# Mutations at the interface of a minibinder with CheW

The target is CheW from Moorena, a coupling protein of bacterial chemotaxis. Its site spans several strands, two short helical segments and the neighbouring loops. The binder is an 81-residue miniprotein with three helices. All structures and binding effects described here come from computation, not experiment.

Target sequence: MKNNLIYSQLNDTHLSPNHKATSFLKLVVFRIDSINFAFPIECVNKVINYTTVYSSGLNDIGIAHIDDHEIPIIDLHRRLFKSSKISTSNPARFLLIAQNTMGEGFGIPVLKTPNLIEVSVSDIRTLPESFRQADTLGIASHVAVIPQENLSLTVFLLDVNQLLPWVSQSAKRG

Starting binder sequence: SLKLKTKAEALAMAAKLQGQLNDLLRIMRKVKNSGSGKNREKYMKEIMKKIPKFYDDLDDLEDAAIAWQDEEVIDAYNAII

The two are predicted to dock like this:
Amino acid sequence: MKNNLIYSQLNDTHLSPNHKATSFLKLVVFRIDSINFAFPIECVNKVINYTTVYSSGLNDIGIAHIDDHEIPIIDLHRRLFKSSKISTSNPARFLLIAQNTMGEGFGIPVLKTPNLIEVSVSDIRTLPESFRQADTLGIASHVAVIPQENLSLTVFLLDVNQLLPWVSQSAKRG
Amino acid sequence: SLKLKTKAEALAMAAKLQGQLNDLLRIMRKVKNSGSGKNREKYMKEIMKKIPKFYDDLDDLEDAAIAWQDEEVIDAYNAII
């Protein structure tokens, strides 16, 4: 899957009057605490039952053995909140297996099965550069504000290239 | 149908949006400075509540920018993004 084209499409800020494209993107949506996050479905390989995650020596990254491969497991709750408010009676139940634009696989522990939603590309906005530079939401590239019956659902689209440290490290060109 | 009817309204909306953006960034700095705990969650919830209004207003400005192709309105929109 060539998922780098999906993010390119979302970054188009074309303001031409003849921009009439109505296109949709399927998002795999999951919750970390009170925040909804998503990947485009093209970035997601599968959702599996949670399995043993071993320490990697990094604070928010573990390792799991999946399909005879070692795959990094990114604890988003720890990355975002630096601790867990979730009681030990609410352990992760699933792993969302996805890949970055280089094809490197990773897993995200989640409490519930992710939902698939279809969103108009026009409802997906690039996060302002200043948000991305703020440490709090730096792992997200876009936001979708999706109308619901009585309220809006806000979903942050994760940047698949900002989750693994060696990808983020390669962006430090000096 | 555009919600912003004049260039002056669009530029006023751009100023409003800049204020909303600055307010969101202020709250994000509070998240960063809170460490772990209930204050971090509180500030994250404040951000989540404000995001829909910011983007609703941004959509109104974007619609005017697309419809009018006015350089000043486009520049004001691009300065927010």
């Amino acid at each position: 899957m060539k998922n780098n084209l999906i993010y390119s499409q979302l970054n188009d800020t074309h303001l031409s009057p003849n921009h009439k494209a109505t296109s949709f993107l399927k998002l795999v949506v999951f919750r970390i605490d009170s925040i909804n996050f998503a990947f485009p479905i093209e970035c997601v390989n599968k959702v599996i039952n949670y399995t043993t995650v071993y320490s990697s020596g990094l604070n928010d990254i573990g390792i799991a053995h999946i399909d005879d491969h070692e795959i990094p497991i990114i604890d988003l709750h720890r990355r975002l909140f630096k601790s867990s408010k979730i009681s030990t009676s609410n352990p992760a139940r699933f792993l969302l297996i996805a890949q970055n634009t280089m094809g490197e696989g990773f897993g995200i522990p989640v409490l519930k099965t992710p939902n698939l939603i279809e969103v108009s590309v026009s409802d997906i906005r690039t996060l302002p550069e200043s948000f991305r530079q703020a440490d709090t939401l730096g792992i997200a590239s876009h936001v979708a504000v999706i109308p619901q019956e009585n309220l809006s659902l806000t979903v942050f689209l994760l940047d698949v290239n900002q989750l693994l440290p060696w990808v983020s490290q390669s962006a430090k060109r000096g | 149908s555009l919600k912003l009817k004049t260039k002056a309204e669009a530029l006023a909306m751009a100023a409003k949006l800049q204020g909303q953006l600055n307010d969101l960034l202020r709250i994000m700095r509070k998240v960063k400075n809170s460490g772990s705990g209930k204050n971090r969650e509180k500030y994250m919830k404040e951000i989540m509540k404000k995001i829909p209004k910011f983007y609703d207003d941004l959509d109104d400005l974007e619609d005017a920018a697309i419809a009018w192709q006015d350089e000043e309105v486009i520049d004001a929109y691009n300065a927010i993004i």

Each trial mutates the best design so far and is compared with it.

## The binder's C-terminal region and helix 1

In trial 1, Ile81 to Glu gives predicted binding on par with the starting design. This terminal residue loses its backbone hydrogen bond with target Glu129 and only grazes target Pro128, so that bond appears dispensable.

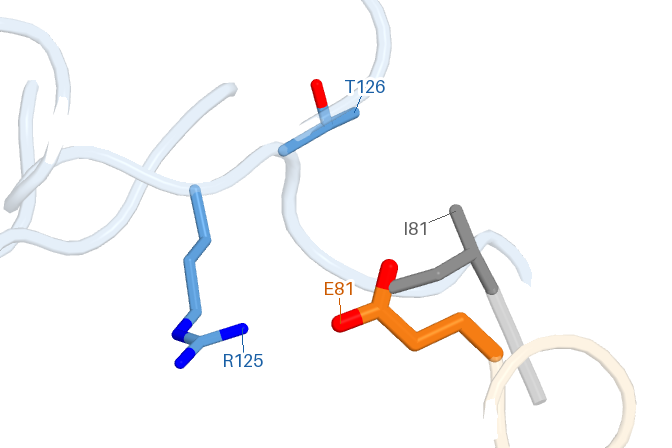
Ile81 to Glu near target Arg125 and Thr126, with the old side chain gray, the new one orange and target residues blue. Throughout, dashed lines are the polar contacts of just the one model drawn; the text goes by what most predictions agree on, which may be fewer bonds.

With Gln69 to Met, in trial 2, the binder is predicted to hold the target just as tightly. The loop glutamine hydrogen-bonds to the backbone of target Leu15 and touches Pro17. Methionine lacks the amide and keeps neither contact, apparently at little cost.

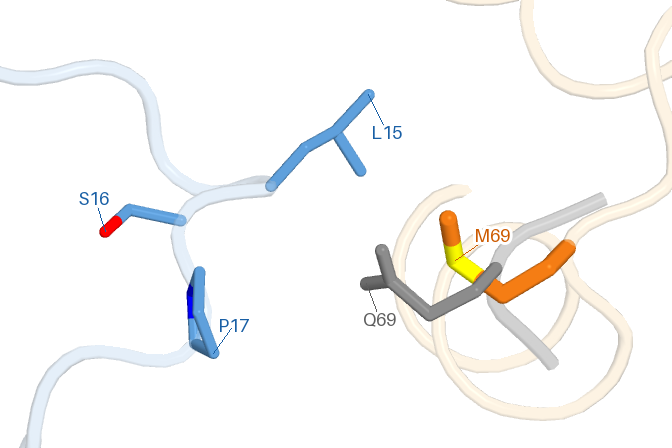
Gln69 to Met, with target Leu15, Ser16 and Pro17.

Trial 3 combines Leu21 to Val, Leu24 to Asn and Ile81 to Leu, for a large loss in computed affinity. Both helix 1 leucines lie against target Phe131, and Leu21 also meets Pro128. The shorter Val21 reaches neither, while Asn24 sets a polar amide against the ring. Leu81 loses the terminal backbone bond, as Glu81 does harmlessly, so the poorer cover of Phe131 is the likelier cause.

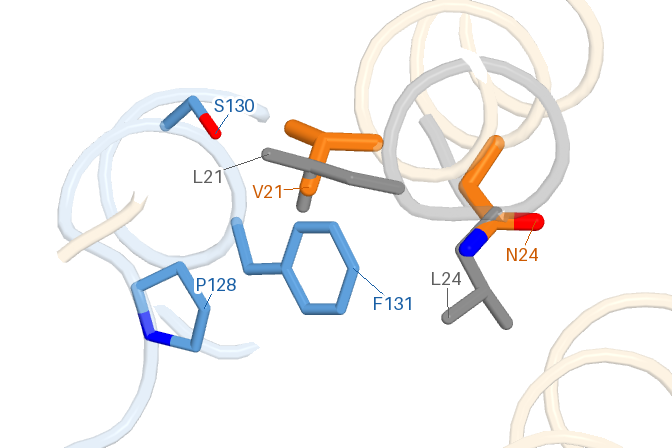
Leu21 to Val and Leu24 to Asn, with target Pro128, Ser130 and Phe131.

With Ile74 to Gly in place, in trial 4, the modelled target is engaged about as well as before. Removing this helix 3 side chain ends its contact with target Leu15, and binder Ile66 loses touch with that leucine too. The Leu15 patch seems to contribute little.

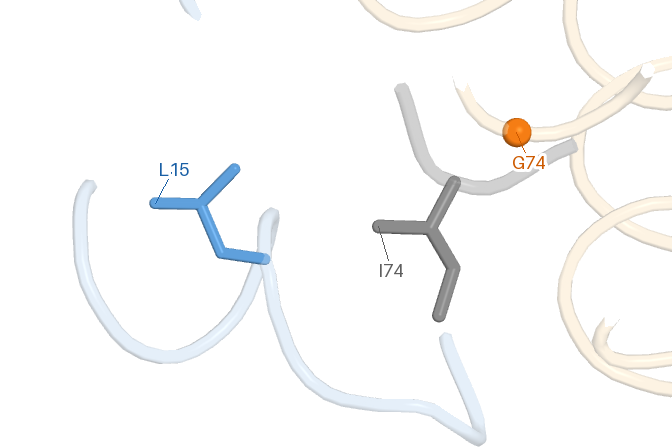
Ile74 to Gly, with target Leu15.

## Helix 2 and its flanking contacts

After Met48 to Lys, Glu62 to Pro and Ile81 to Val, in trial 5, predicted binding is far worse. Met48 originally rests on target Ile35 and Phe156, and Glu62 forms a salt bridge with target Arg125. The variant cannot be placed reliably, so its contacts are unknown. Proline, which lacks the backbone NH that a helix needs, plausibly distorts helix 2, but no mutation is isolated.

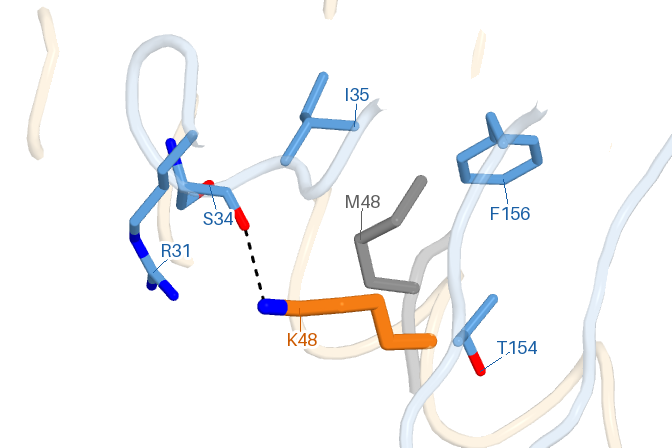
Met48 to Lys, with target Arg31, Ser34, Ile35, Thr154 and Phe156.

Trial 6, with Met28 to Phe, Phe54 to Tyr and Tyr55 to Trp, is predicted to bind more loosely. Phe28 still meets target Phe131 but loses methionine's hydrogen bond with Thr136. Tyr54 only brushes target Pro128, on which Phe54 rests. Trp55 stays against target Arg125, Val143 and Val145, without tyrosine's bond to the Thr126 backbone. Together, the bulkier side chains may fit less well.

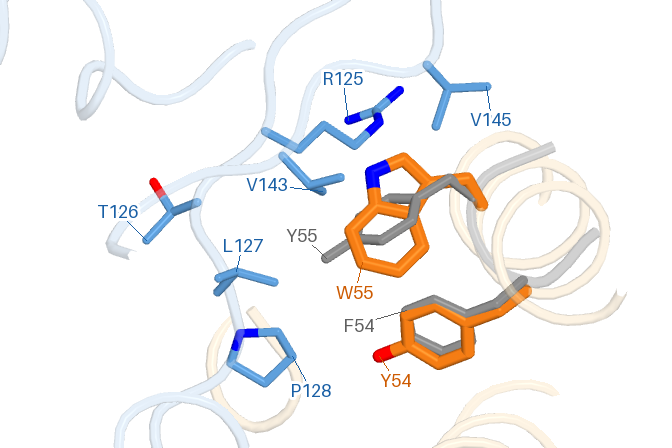
Tyr55 to Trp and Phe54 to Tyr, with target Arg125 to Pro128, Val143 and Val145.

Lys45 to Glu, Ile74 to Arg and Ile81 to Val, in trial 7, bring essentially no change in computed affinity. Position 45 gives up only a marginal contact with target Ser34. Arg74 still touches target Leu15, and Val81 keeps the backbone bond with target Glu129. Valine at 81 is therefore an unlikely culprit in trial 5.

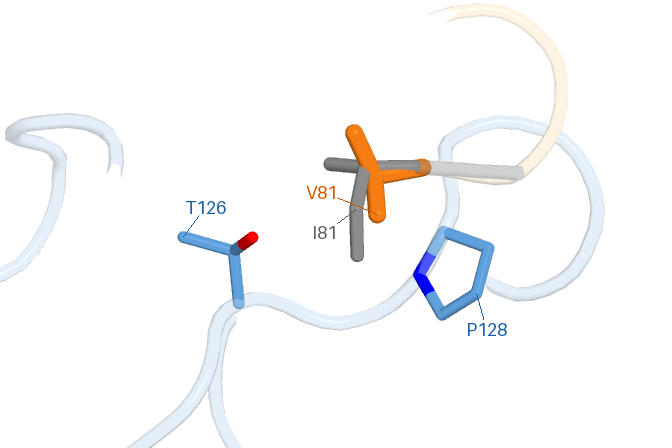
Ile81 to Val, with target Thr126 and Pro128.

With Met28 to Ile, in trial 8, the target is engaged about equally well in the prediction. The branched side chain keeps target Phe131 and Ala134 but loses Leu137 and the hydrogen bond with Thr136. Binder Met48 now reaches Leu137, which may compensate.

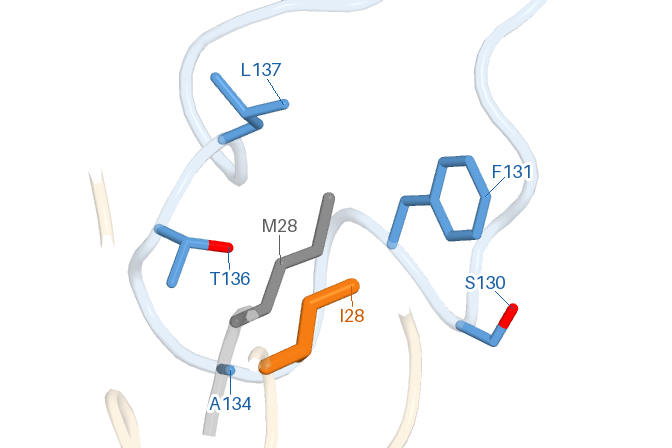
Met28 to Ile, with target Ser130, Phe131, Ala134, Thr136 and Leu137.

After Glu62 to Leu, in trial 9, predicted binding matches that of the best design so far, still the starting sequence. Leucine trades the salt bridge with target Arg125 for glancing contact with His14 and Leu15. The bridge seems expendable, which suggests that proline's effect on the backbone matters more in trial 5 than the lost charge.

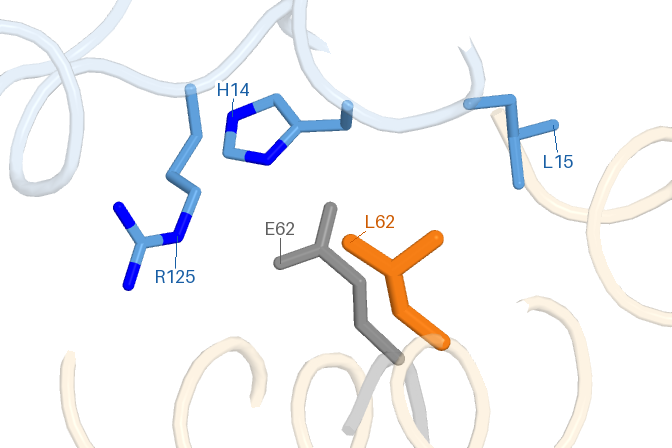
Glu62 to Leu, with target His14, Leu15 and Arg125.

## The hydrophobic centre and its polar rim

In trial 10, Ile47 to Phe is predicted to bind the target more tightly. Isoleucine at this helix 2 position makes no consistent contact, whereas the longer ring reaches target Phe131, Leu137 and Phe156. It probably fills a nonpolar gap, although binder Met28 loses its own contact with Phe131. Phe47 is carried forward.

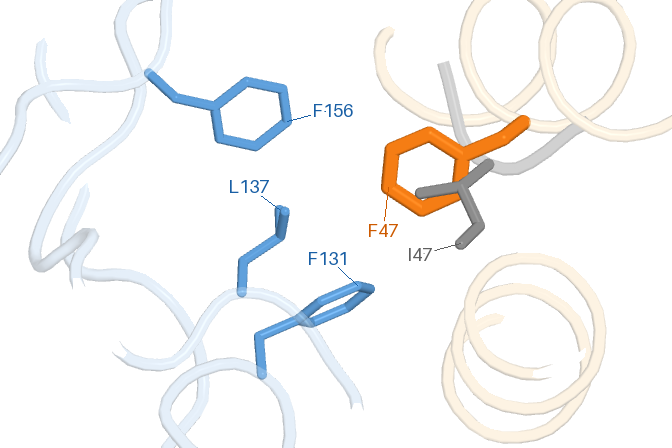
Ile47 to Phe, with target Phe131, Leu137 and Phe156.

Arg40 to Thr, in trial 11, leaves computed affinity about the same. Arginine pairs with target Asp33 and leans on Phe81, but also sits near the positive Lys85. The short threonine leaves the interface, perhaps shedding attraction and repulsion together.

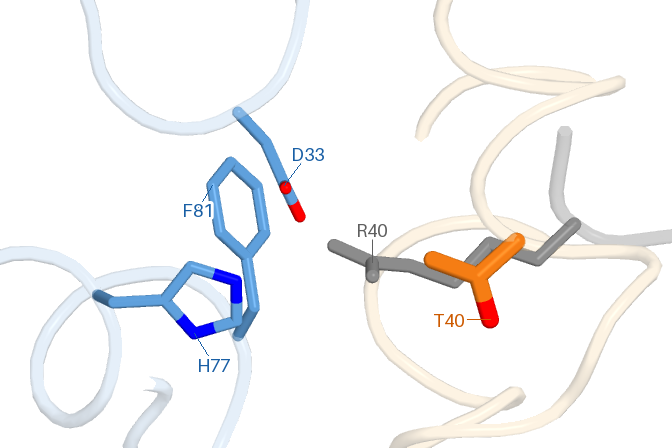
Arg40 to Thr, with target Asp33, His77 and Phe81.

With Arg29 to Gln, Tyr55 to Arg and Ile74 to Val, in trial 12, the target is predicted to be engaged far less well. No dependable complex emerges. Glutamine cannot supply Arg29's salt bridge with target Asp135, and Arg55 replaces a ring lying on target Arg125, Val143 and Val145 with a positive charge. Repulsion from Arg125 is plausible, though Gln29 may share the blame; position 74 tolerates even glycine.

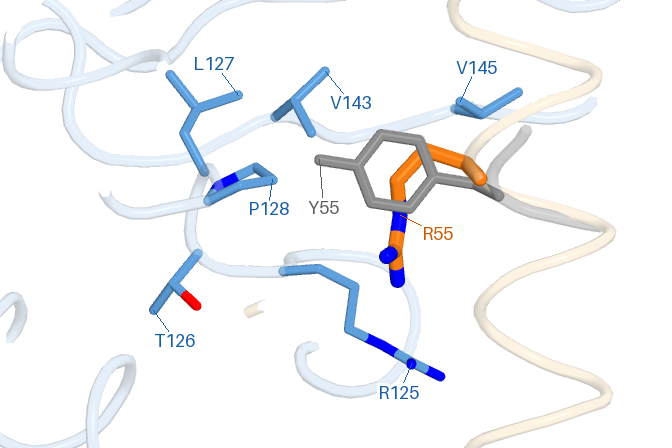
Tyr55 to Arg, with target Arg125 to Pro128, Val143 and Val145.

After Gly37 to Asp, Met48 to Glu and Ile51 to Leu, in trial 13, predicted binding is far better than that of the Phe47 design. Where glycine makes no contact, Asp37 forms a salt bridge with target Lys85, despite lying near target Asp33. Glu48 keeps target Thr154 but leaves Phe156, and Leu51 shifts from those residues to Val143. Binder Met28 also regains target Phe131. The new charge pair and the repacking may both help, but their shares cannot be separated. All three mutations are carried forward.

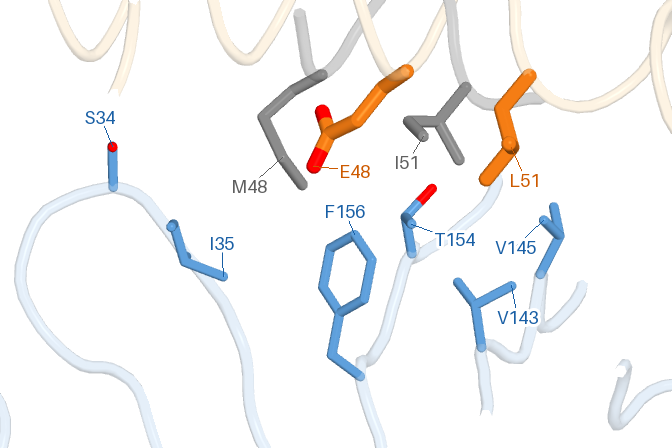
Ile51 to Leu and Met48 to Glu, with target Ser34, Ile35, Val143, Val145, Thr154 and Phe156.

Trial 14, with Leu25 to Trp, Arg40 to Trp and Phe54 to Val, is predicted to bind much more loosely. Trp25 keeps target Phe131 but moves from Ser130 to Ala134, and binder Leu21 loses Phe131. Trp40 exchanges target Asp33 and Phe81 for Ser34, while the small Val54 no longer reaches target Pro128. Since Thr40 is tolerated, added bulk or the missing Phe54 ring is a likelier cause than the lost salt bridge.

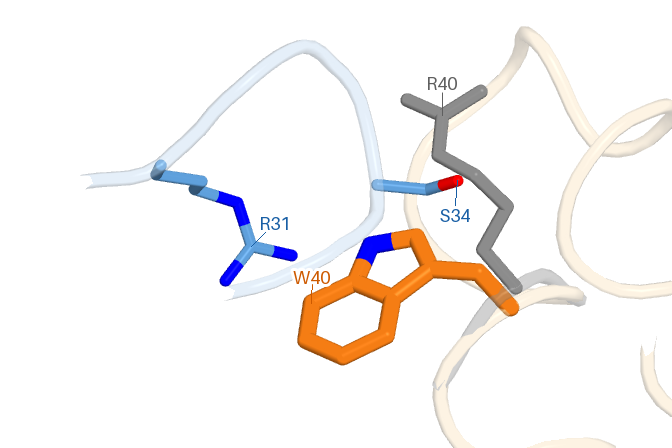
Arg40 to Trp, with target Arg31 and Ser34 and the old binder laid onto the new pose.

## Charged and aromatic contacts of helices 1 and 2

Arg40 to Lys alone, in trial 15, yields no appreciable change in computed affinity. Lysine, also long and positive, preserves the salt bridge with target Asp33 and the contact with Phe81.

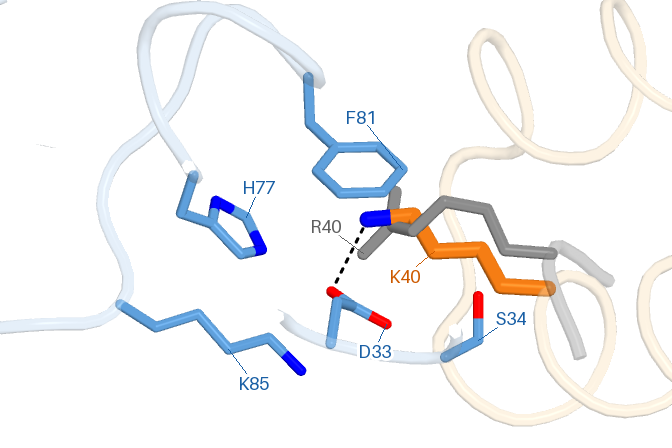
Arg40 to Lys, with target Asp33, Ser34, His77, Phe81 and Lys85.

With Ala15 to Glu, Arg40 to Lys and Phe47 to Ile, in trial 16, the modelled target is engaged about as well as by the best design so far. Position 15 stays off the interface, and Lys40 again pairs with target Asp33. Ile47 loses target Phe131 and Phe156, and binder Leu21 and Leu24 also lose Phe131. The contacts do not explain why this costs so little, and the benefit of Phe47 may depend on its surroundings.

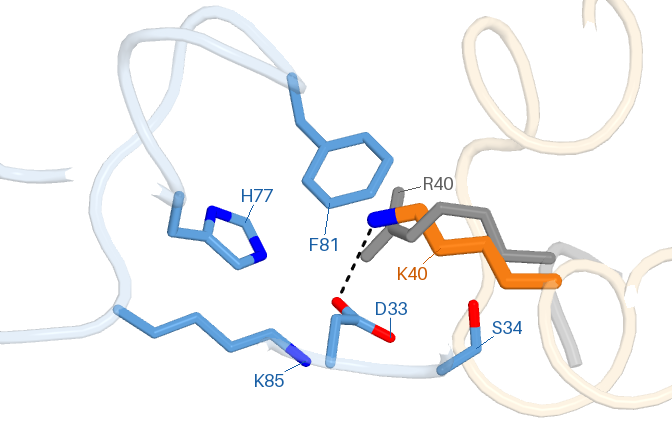
Arg40 to Lys, with target Asp33, Ser34, His77, Phe81 and Lys85.

After Tyr55 to Phe, Glu62 to Lys and Ile80 to Val, in trial 17, predicted binding is on par with the best design so far. Phe55 still lies against target Arg125 and Val143 without bonding to Thr126, suggesting that the ring matters more than the hydroxyl. Lys62 trades a faint contact with target His14 for a hydrogen bond to the Asp12 backbone. Position 80 skims target Pro128 either way.

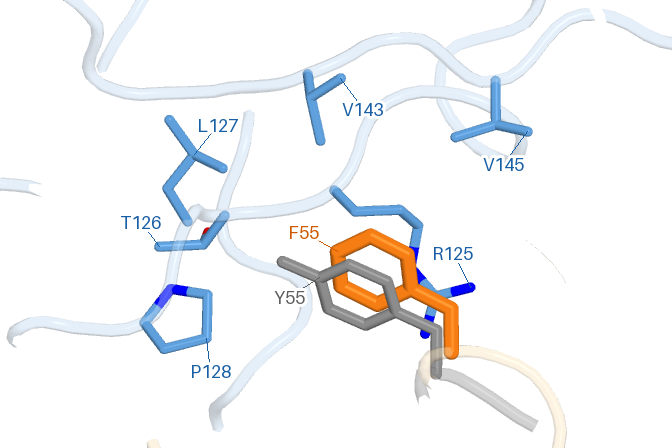
Tyr55 to Phe, with target Arg125 to Pro128, Val143 and Val145.

Trial 18, with Leu25 to Ile, Lys32 to Val and Glu48 to Lys, is predicted to bind about equally tightly. Ile25 retains target Phe131. Val32 loses lysine's hydrogen bonds to the target backbone at Ala134 and Thr136, although binder Arg29 takes over at Ala134. Lys48 touches target Thr154 as glutamate does, so a negative charge at 48 is unlikely to explain trial 13.

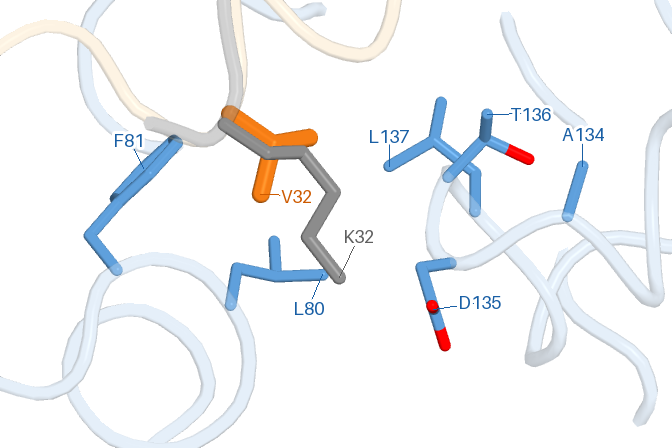
Lys32 to Val, with target Leu80, Phe81 and Ala134 to Leu137.

## What the target asks of a binder

The best design overall comes from trial 13 and carries Gly37 to Asp, Ile47 to Phe, Met48 to Glu and Ile51 to Leu. Its interface is modelled with confidence, and its predicted binding is far better than that of the start.

Final binder sequence: SLKLKTKAEALAMAAKLQGQLNDLLRIMRKVKNSGSDKNREKYMKEFEKKLPKFYDDLDDLEDAAIAWQDEEVIDAYNAII

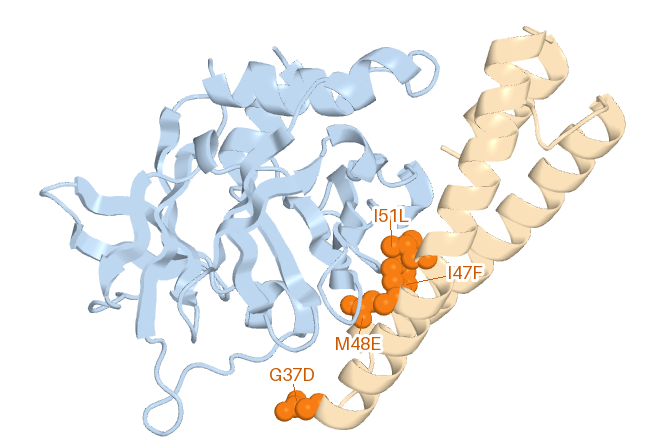
The final complex, with the target pale blue, the binder pale orange and the side chains that differ from the start as orange spheres.

The predictions favor medium-sized nonpolar side chains at binder positions 21, 24, 25 and 28, around target Phe131. Phenylalanine at 47 extends this cluster to target Phe156, though it is not always needed. They also favor phenylalanine at 54 against target Pro128, and tyrosine or phenylalanine at 55 against target Arg125 and Val143. Asp37 facing target Lys85 and Leu51 on target Val143 are favored as part of a set with position 48, which accepts either charge. Binder positions 40, 62, 69, 74 and 81 are more permissive.

The predictions disfavor shorter or polar residues at 21 and 24, proline within helix 2, arginine at 55, valine at 54 and tryptophan at 25, 40 or 55. Each appears only alongside other mutations, so these cautions remain inferences.